# Minibinder variants against a DUF6881 domain-containing protein

The binder covers a mixed surface on its target, a DUF6881 domain-containing protein from Burkholderiales. Strands present tryptophan, methionine and phenylalanine, a helix adds isoleucines and a glutamate, and loops supply both nonpolar and charged side chains.

Target sequence: MEYISVVWSSGSKEDPIRMVSELDADRFERRKLEFFEDGSVDAASDFQETPRTALGTMAVPTVEEINIDRQFTAQLITAADFEALWDACR

Starting binder: SEELDEIASTPKSLIEEAGLEKYFDFDKYESVVKNAEDYDEAYDKLQEILNDVLLVILFGKRPKFNQ

In silico complex, binder last:
Amino acid sequence: MEYISVVWSSGSKEDPIRMVSELDADRFERRKLEFFEDGSVDAASDFQETPRTALGTMAVPTVEEINIDRQFTAQLITAADFEALWDACR
Amino acid sequence: SEELDEIASTPKSLIEEAGLEKYFDFDKYESVVKNAEDYDEAYDKLQEILNDVLLVILFGKRPKFNQ
């Protein structure tokens, strides 16, 4: 599993300001949190989703590839960091 | 330039891997790179295309050029 955090600096008010994802070996999302400007957080997994947030259906690019886009800031995070966010925000 | 080449090639690779070819005009990519008279303008246009591709992949957003 790989864990990433992506901050989006230029989205509209209705768009997430940050996403964290758990990626499998093929780079498909297994769990995801999306953070919104008002402090709300939506969670998605194989077992849950919201009207605003669902697991993507495409392989997620590498952190290096995402960071070519100047509107995004992507970084690796630890499994422990992800689990703490998941438990707090799901 | 090297920066323009990277920005031009990354969206094409991602579009092909994700099966999004029907939403993105590859000939327009090549045209932007080949016909740029202003580095900053070319950079900005390619950044918009890259952002549209990544928004589809990461957040399920519709590409702007397909609207």

All structures and binding effects here are computed estimates that only experiments could confirm.

The binder's third helix makes most of the contacts, supported by its first helix and by loop residues. Each mutant is built on the running best, initially the starting design, and compared with it.

## F59L

F59L ranks worse and is dropped. Binder Phe59, in helix 3, rests against target Trp8, Pro16, Met19, Glu34 and Phe72. Leucine offers less surface, which may matter in this background, but the mutant has no reliable pose to confirm that.

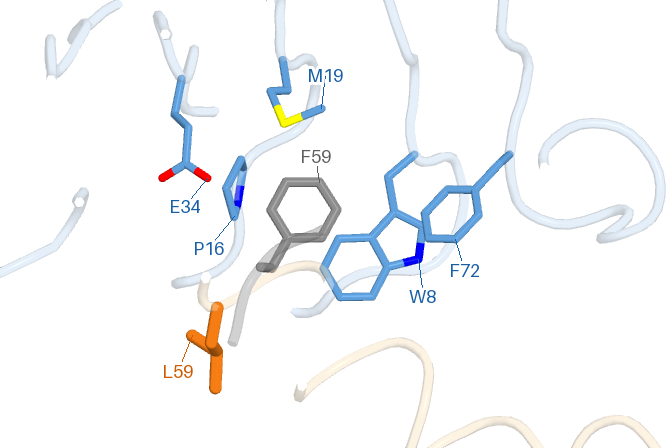
F59L laid onto the earlier pose, with the old side chain gray, the new one orange, and target Trp8, Pro16, Met19, Glu34 and Phe72 blue. Throughout, dashed lines are the polar contacts of just the one model drawn; the text counts only contacts that most of the models share.

## L54Y, L58K and K61R

Together, L54Y, L58K and K61R give a poorer predicted binder, with no dependable placement. Binder Leu54 and Leu58 originally share target Phe72, while loop residue Lys61 pairs with target Asp15. Burying a charge at position 58 is a plausible cost, though this mutant cannot separate the mutations.

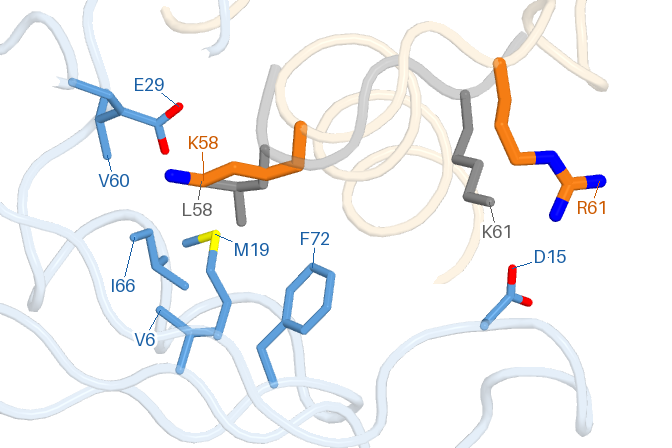
L58K and K61R laid onto the earlier pose, near target Asp15, Val60, Ile66 and Phe72.

## E6Q, Q47E and L54V

The E6Q, Q47E and L54V mutant ranks worse. Beforehand, binder Glu6 touches target Ile68, Gln47 hydrogen-bonds to the target backbone at Ile68 and Arg70, and Leu54 meets target Asp69 and Phe72. The new pose is uncertain; an acid near Asp69 or valine's shorter reach could be responsible.

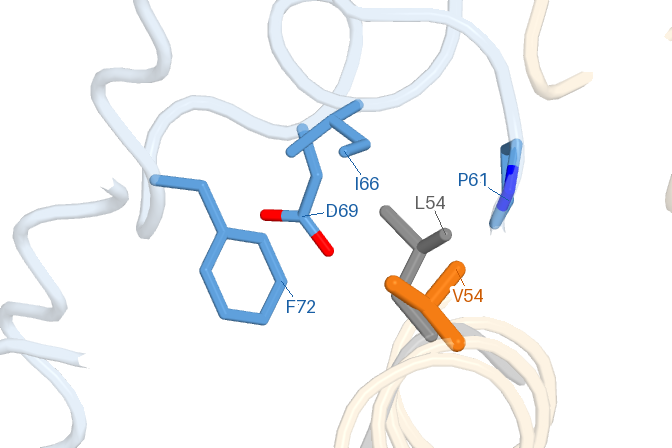
L54V beside target Pro61, Ile66, Asp69 and Phe72.

## Y43E

Y43E ranks worse, leaving the starting design in place. Binder Tyr43, in helix 3, only grazes target Arg70. Glutamate could in principle pair with that arginine, but the mutant cannot be placed confidently, and the contacts do not explain the loss.

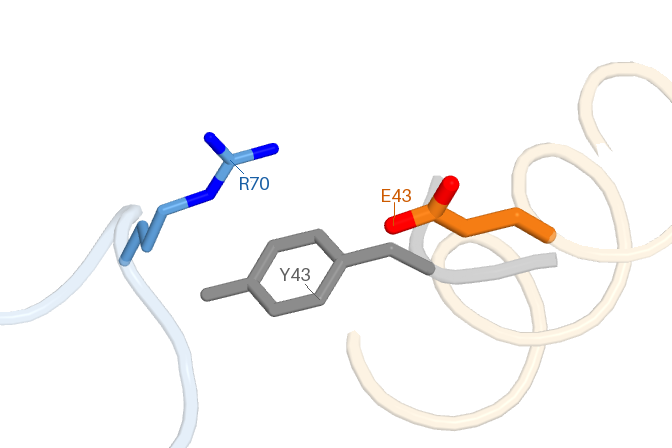
Y43E beside target Arg70.

## P11I

P11I ranks far better and becomes the running best. Neither residue at this helix 1 position keeps contact with the target. Proline lacks the backbone hydrogen-bond donor that helices use, so isoleucine probably steadies the fold. The gain comes even though some contacts disappear and binder Glu17 approaches the like-charged target Glu65.

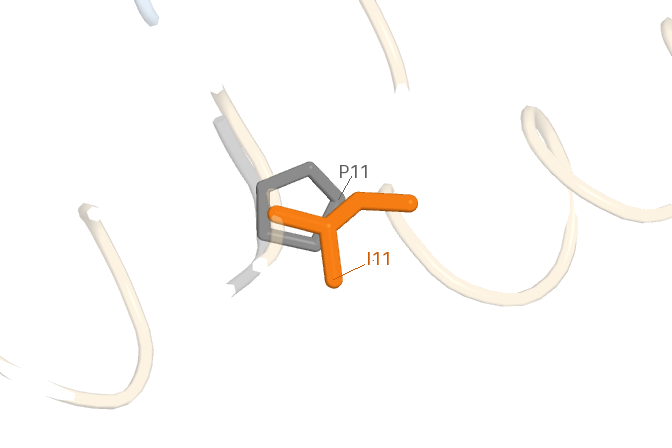
P11I, with no target residue close enough to draw.

## T10W, Y43S and L50M

Combining T10W, Y43S and L50M makes a far poorer predicted binder. Binder Trp10 keeps target Ile68 and adds a hydrogen bond to target Glu65, while Met50 retains leucine's partners. Binder Ser43 loses target Arg70, and binder Leu58 leaves target Val60. No single cause stands out, but added contacts evidently do not ensure a gain.

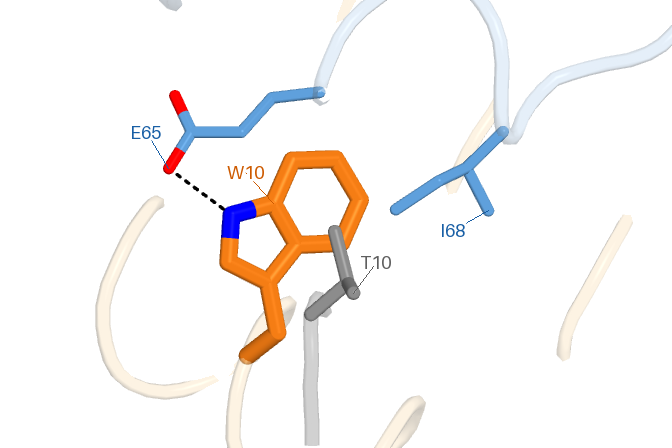
T10W beside target Glu65 and Ile68.

## E17G, L50F and F59N

With E17G, L50F and F59N, the design ranks far worse and has no trustworthy pose. Glycine removes the charge near target Glu65 but may loosen helix 1. Phenylalanine may crowd target Ile68 and Asp69, and polar asparagine seems ill suited to the patch around target Trp8.

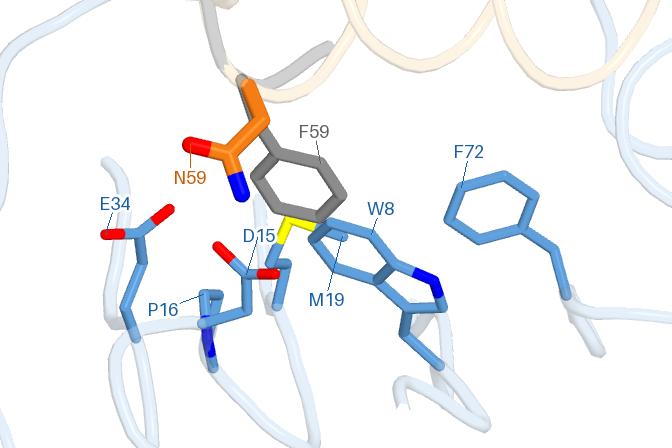
F59N among target Trp8, Pro16, Met19 and Phe72.

## T10Y, N51T and L55H

T10Y, N51T and L55H together rank worse. Binder Tyr10 hydrogen-bonds to the backbone of target Glu65, Thr51 preserves bonding to target Asp69, and His55 still touches target Trp8. Histidine's polarity, or binder Leu14 parting from target Pro61, might account for the decline.

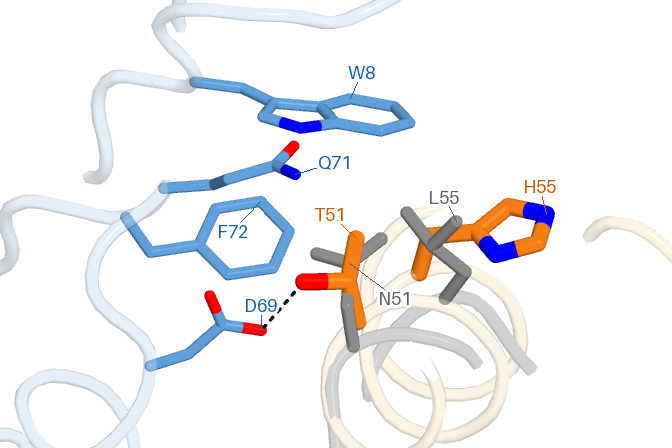
N51T and L55H near target Trp8, Asp69, Gln71 and Phe72.

## L58K

L58K alone is a far poorer predicted binder. Binder Leu58 nestles against target Val60, Ile66 and Phe72, whereas the lysine mutant finds no convincing placement. The likely reason is the cost of stripping water from a charge among nonpolar groups, which also fits the earlier mutant containing L58K.

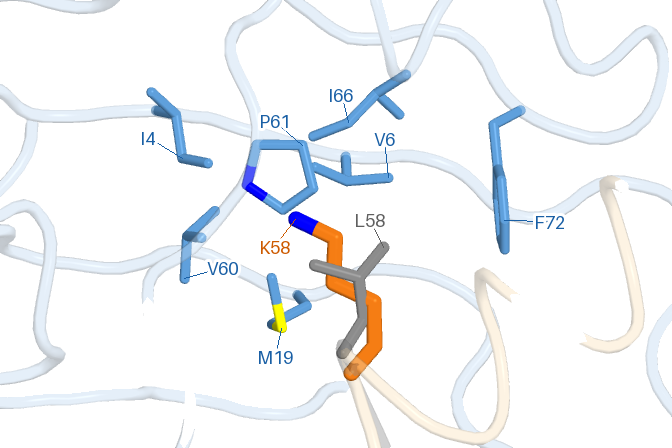
L58K laid onto the earlier pose, among target Met19, Val60, Ile66 and Phe72.

## L20A

L20A ranks worse. Binder Leu20 reaches from a loop to target Met58, and alanine gives up that contact. Binder Val56 now meets the methionine, but this apparently does not make up for the lost hydrophobic cover.

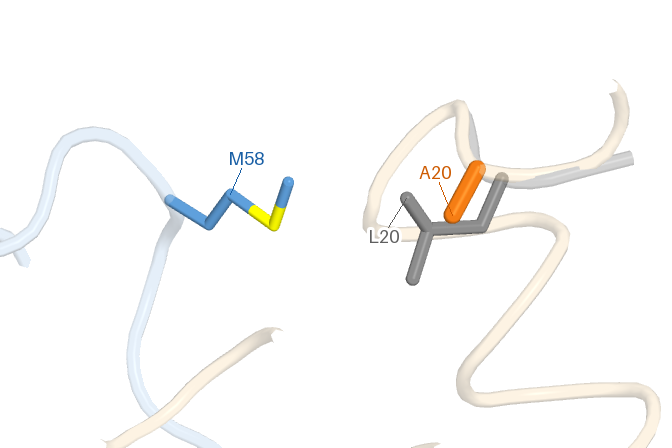
L20A beside target Met58.

## N35K

N35K ranks about the same and is not kept. Binder position 35, in helix 2, has no lasting target contact with either side chain, consistent with a tolerant site. Binder Ile7 picks up target Ile68 without evident benefit.

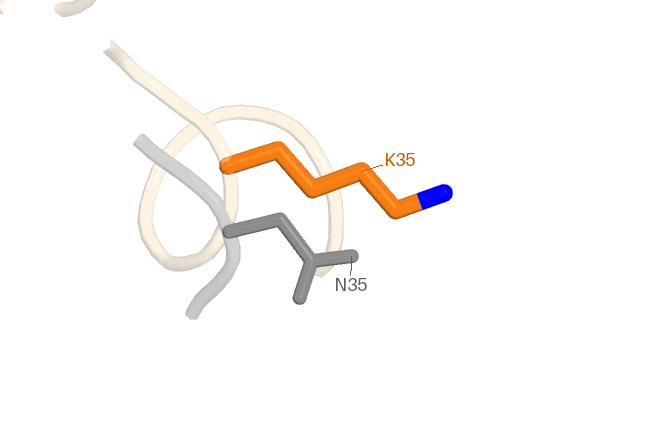
N35K, with no target residue within drawing range.

## E17Y

The ranking hardly changes with E17Y, so the binder keeps Glu17. Tyrosine removes the negative charge near target Glu65 and leans on target Ala59. This suggests that the apparent repulsion costs little.

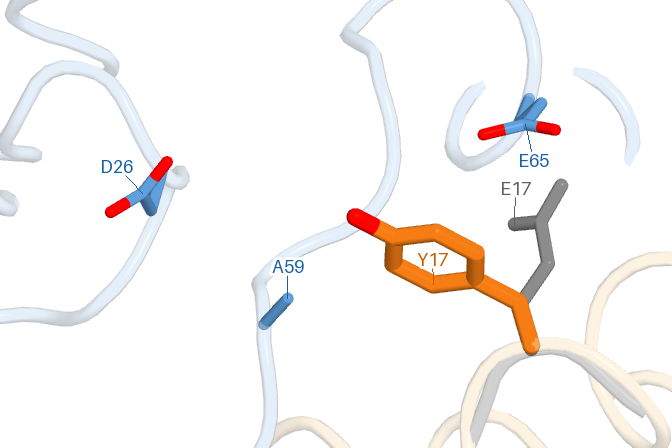
E17Y near target Asp26, Ala59 and Glu65.

## F59L on the P11I background

F59L now ranks better and joins P11I in the running best. Binder Leu59 holds target Trp8, Pro16 and Met19 while giving up the ring's contacts with target Glu34 and Phe72. These contacts do not explain the gain. The same mutation ranks worse in the starting design, so its effect depends on the background, perhaps through how the helices settle.

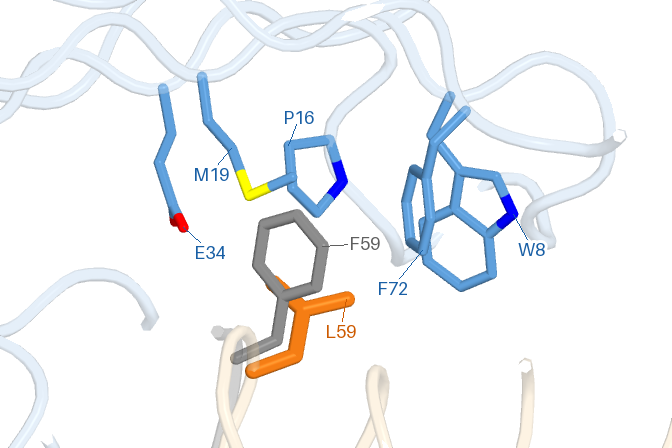
F59L among target Trp8, Pro16, Met19, Glu34 and Phe72.

## Q47Y

Q47Y yields a far poorer predicted binder. Binder Gln47 hydrogen-bonds to the backbone of target Ile68 and Arg70; tyrosine bonds to target Asp69, Arg70 and Gln71. The salt bridge from binder Asp44 to target Arg70 also disappears, suggesting that the bulky ring disturbs the fit along this loop.

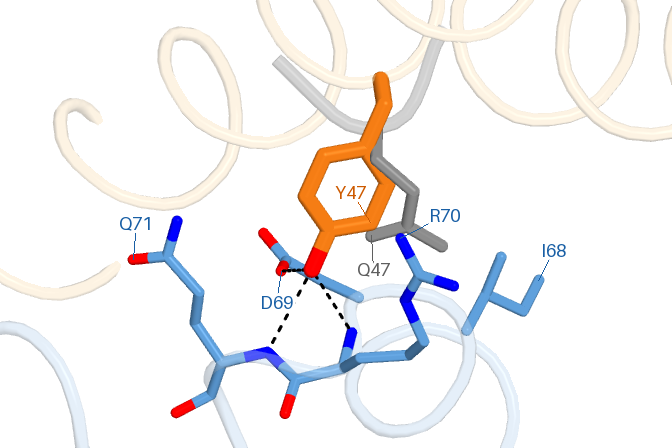
Q47Y beside target Ile68, Asp69, Arg70 and Gln71.

## S13K

S13K ranks roughly level with the running best and is set aside. Binder Ser13, in helix 1, only brushes target Glu65, while lysine forms a salt bridge with it. Competition from water may leave that pair with little net value.

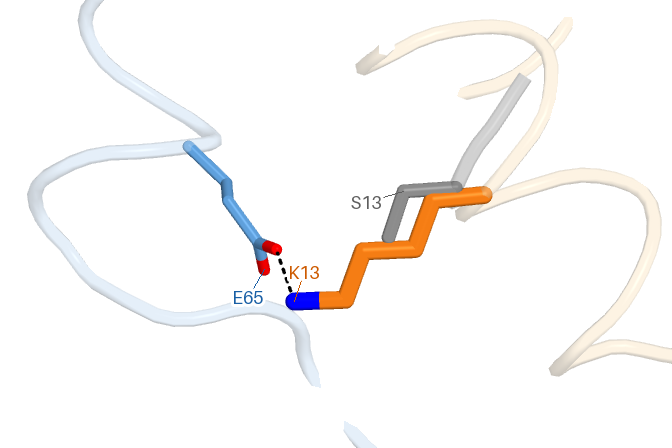
S13K beside target Glu65.

## F26I, K28F and Y29I

F26I, K28F and Y29I make a better predicted binder, and all are carried forward. These helix 2 positions have no persistent target contact before or after. Improved packing within the binder is a possible explanation, but no individual mutation can take the credit.

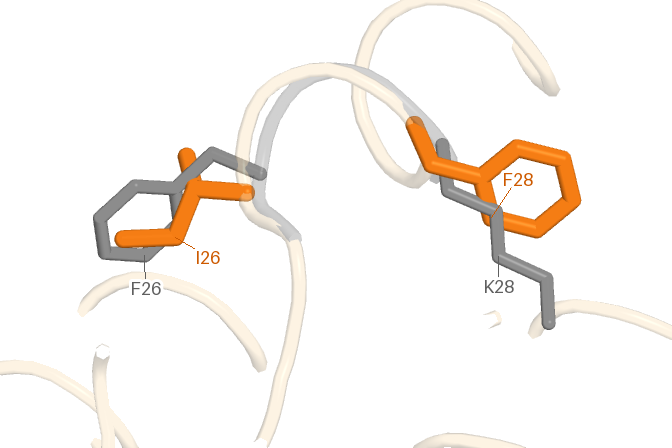
F26I and K28F, with no target residue near enough to show.

## Q47M, L50G and L54F

The Q47M, L50G and L54F mutant ranks far worse. Binder Phe54 extends its reach to target Pro61, Glu65, Ile66 and Ile68. However, binder Met47 loses glutamine's hydrogen bonds, Gly50 scarcely reaches target Asp69, and binder Asp44 loses its salt bridge. These losses, along with glycine's flexibility in helix 3, may outweigh any benefit from the ring.

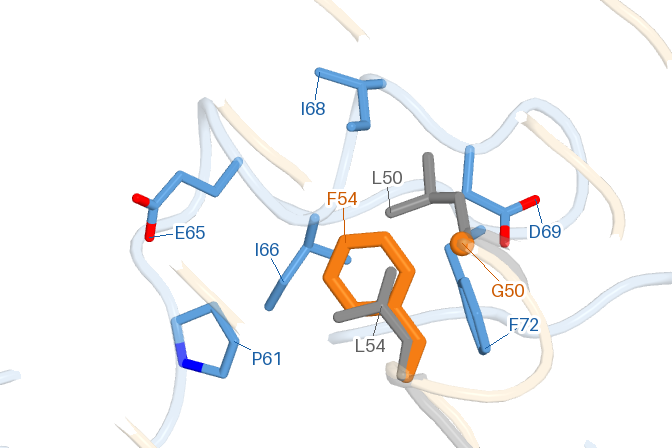
L54F and L50G near target Pro61, Glu65, Ile66, Ile68, Asp69 and Phe72.

## The resulting design

The best design overall carries P11I, F26I, K28F, Y29I and F59L, and it ranks far better than the start.

Final binder: SEELDEIASTIKSLIEEAGLEKYFDIDFIESVVKNAEDYDEAYDKLQEILNDVLLVILLGKRPKFNQ

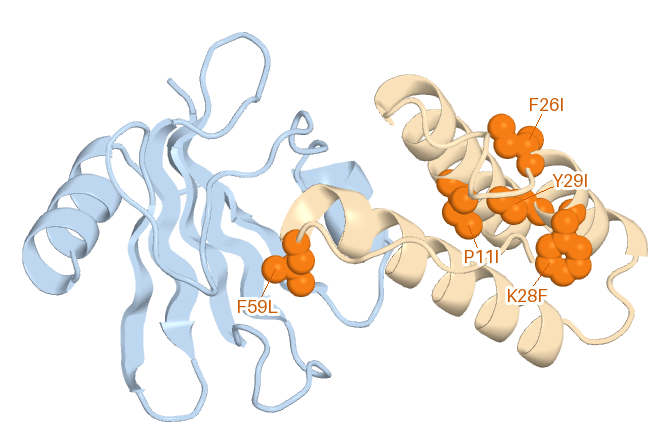
The final complex, with the target pale blue, the binder pale orange, and side chains that differ from the start as orange spheres.

## What this target wants from a binder

The predictions favor an aliphatic face on helix 3. Binder Leu54 and Leu58 cover target Phe72, binder Leu55 and Leu59 meet target Trp8, binder Val56 and Ile57 touch target Met58, and binder Leu50 lies against target Ile68. Leucine is preferred at position 59 only in the background containing Ile11. From helix 1, binder Ile7, Thr10 and Leu14 extend the cover over target Pro61, Glu65 and Ile68.

Beside this face, the favored designs keep polar partners for the target loop: binder Asp44 for the charge of Arg70, binder Gln47 for the backbone, and binder Asn51 for target Asp69 and Gln71. Away from the interface, they carry isoleucine in place of proline at binder position 11 and the combined helix 2 mutations.

The predictions argue against lysine at binder position 58, tyrosine at 47 and trimming Leu20 to alanine, as well as glutamate at 43 in the starting background. Adjusting charges near target Glu65 brings little expected gain.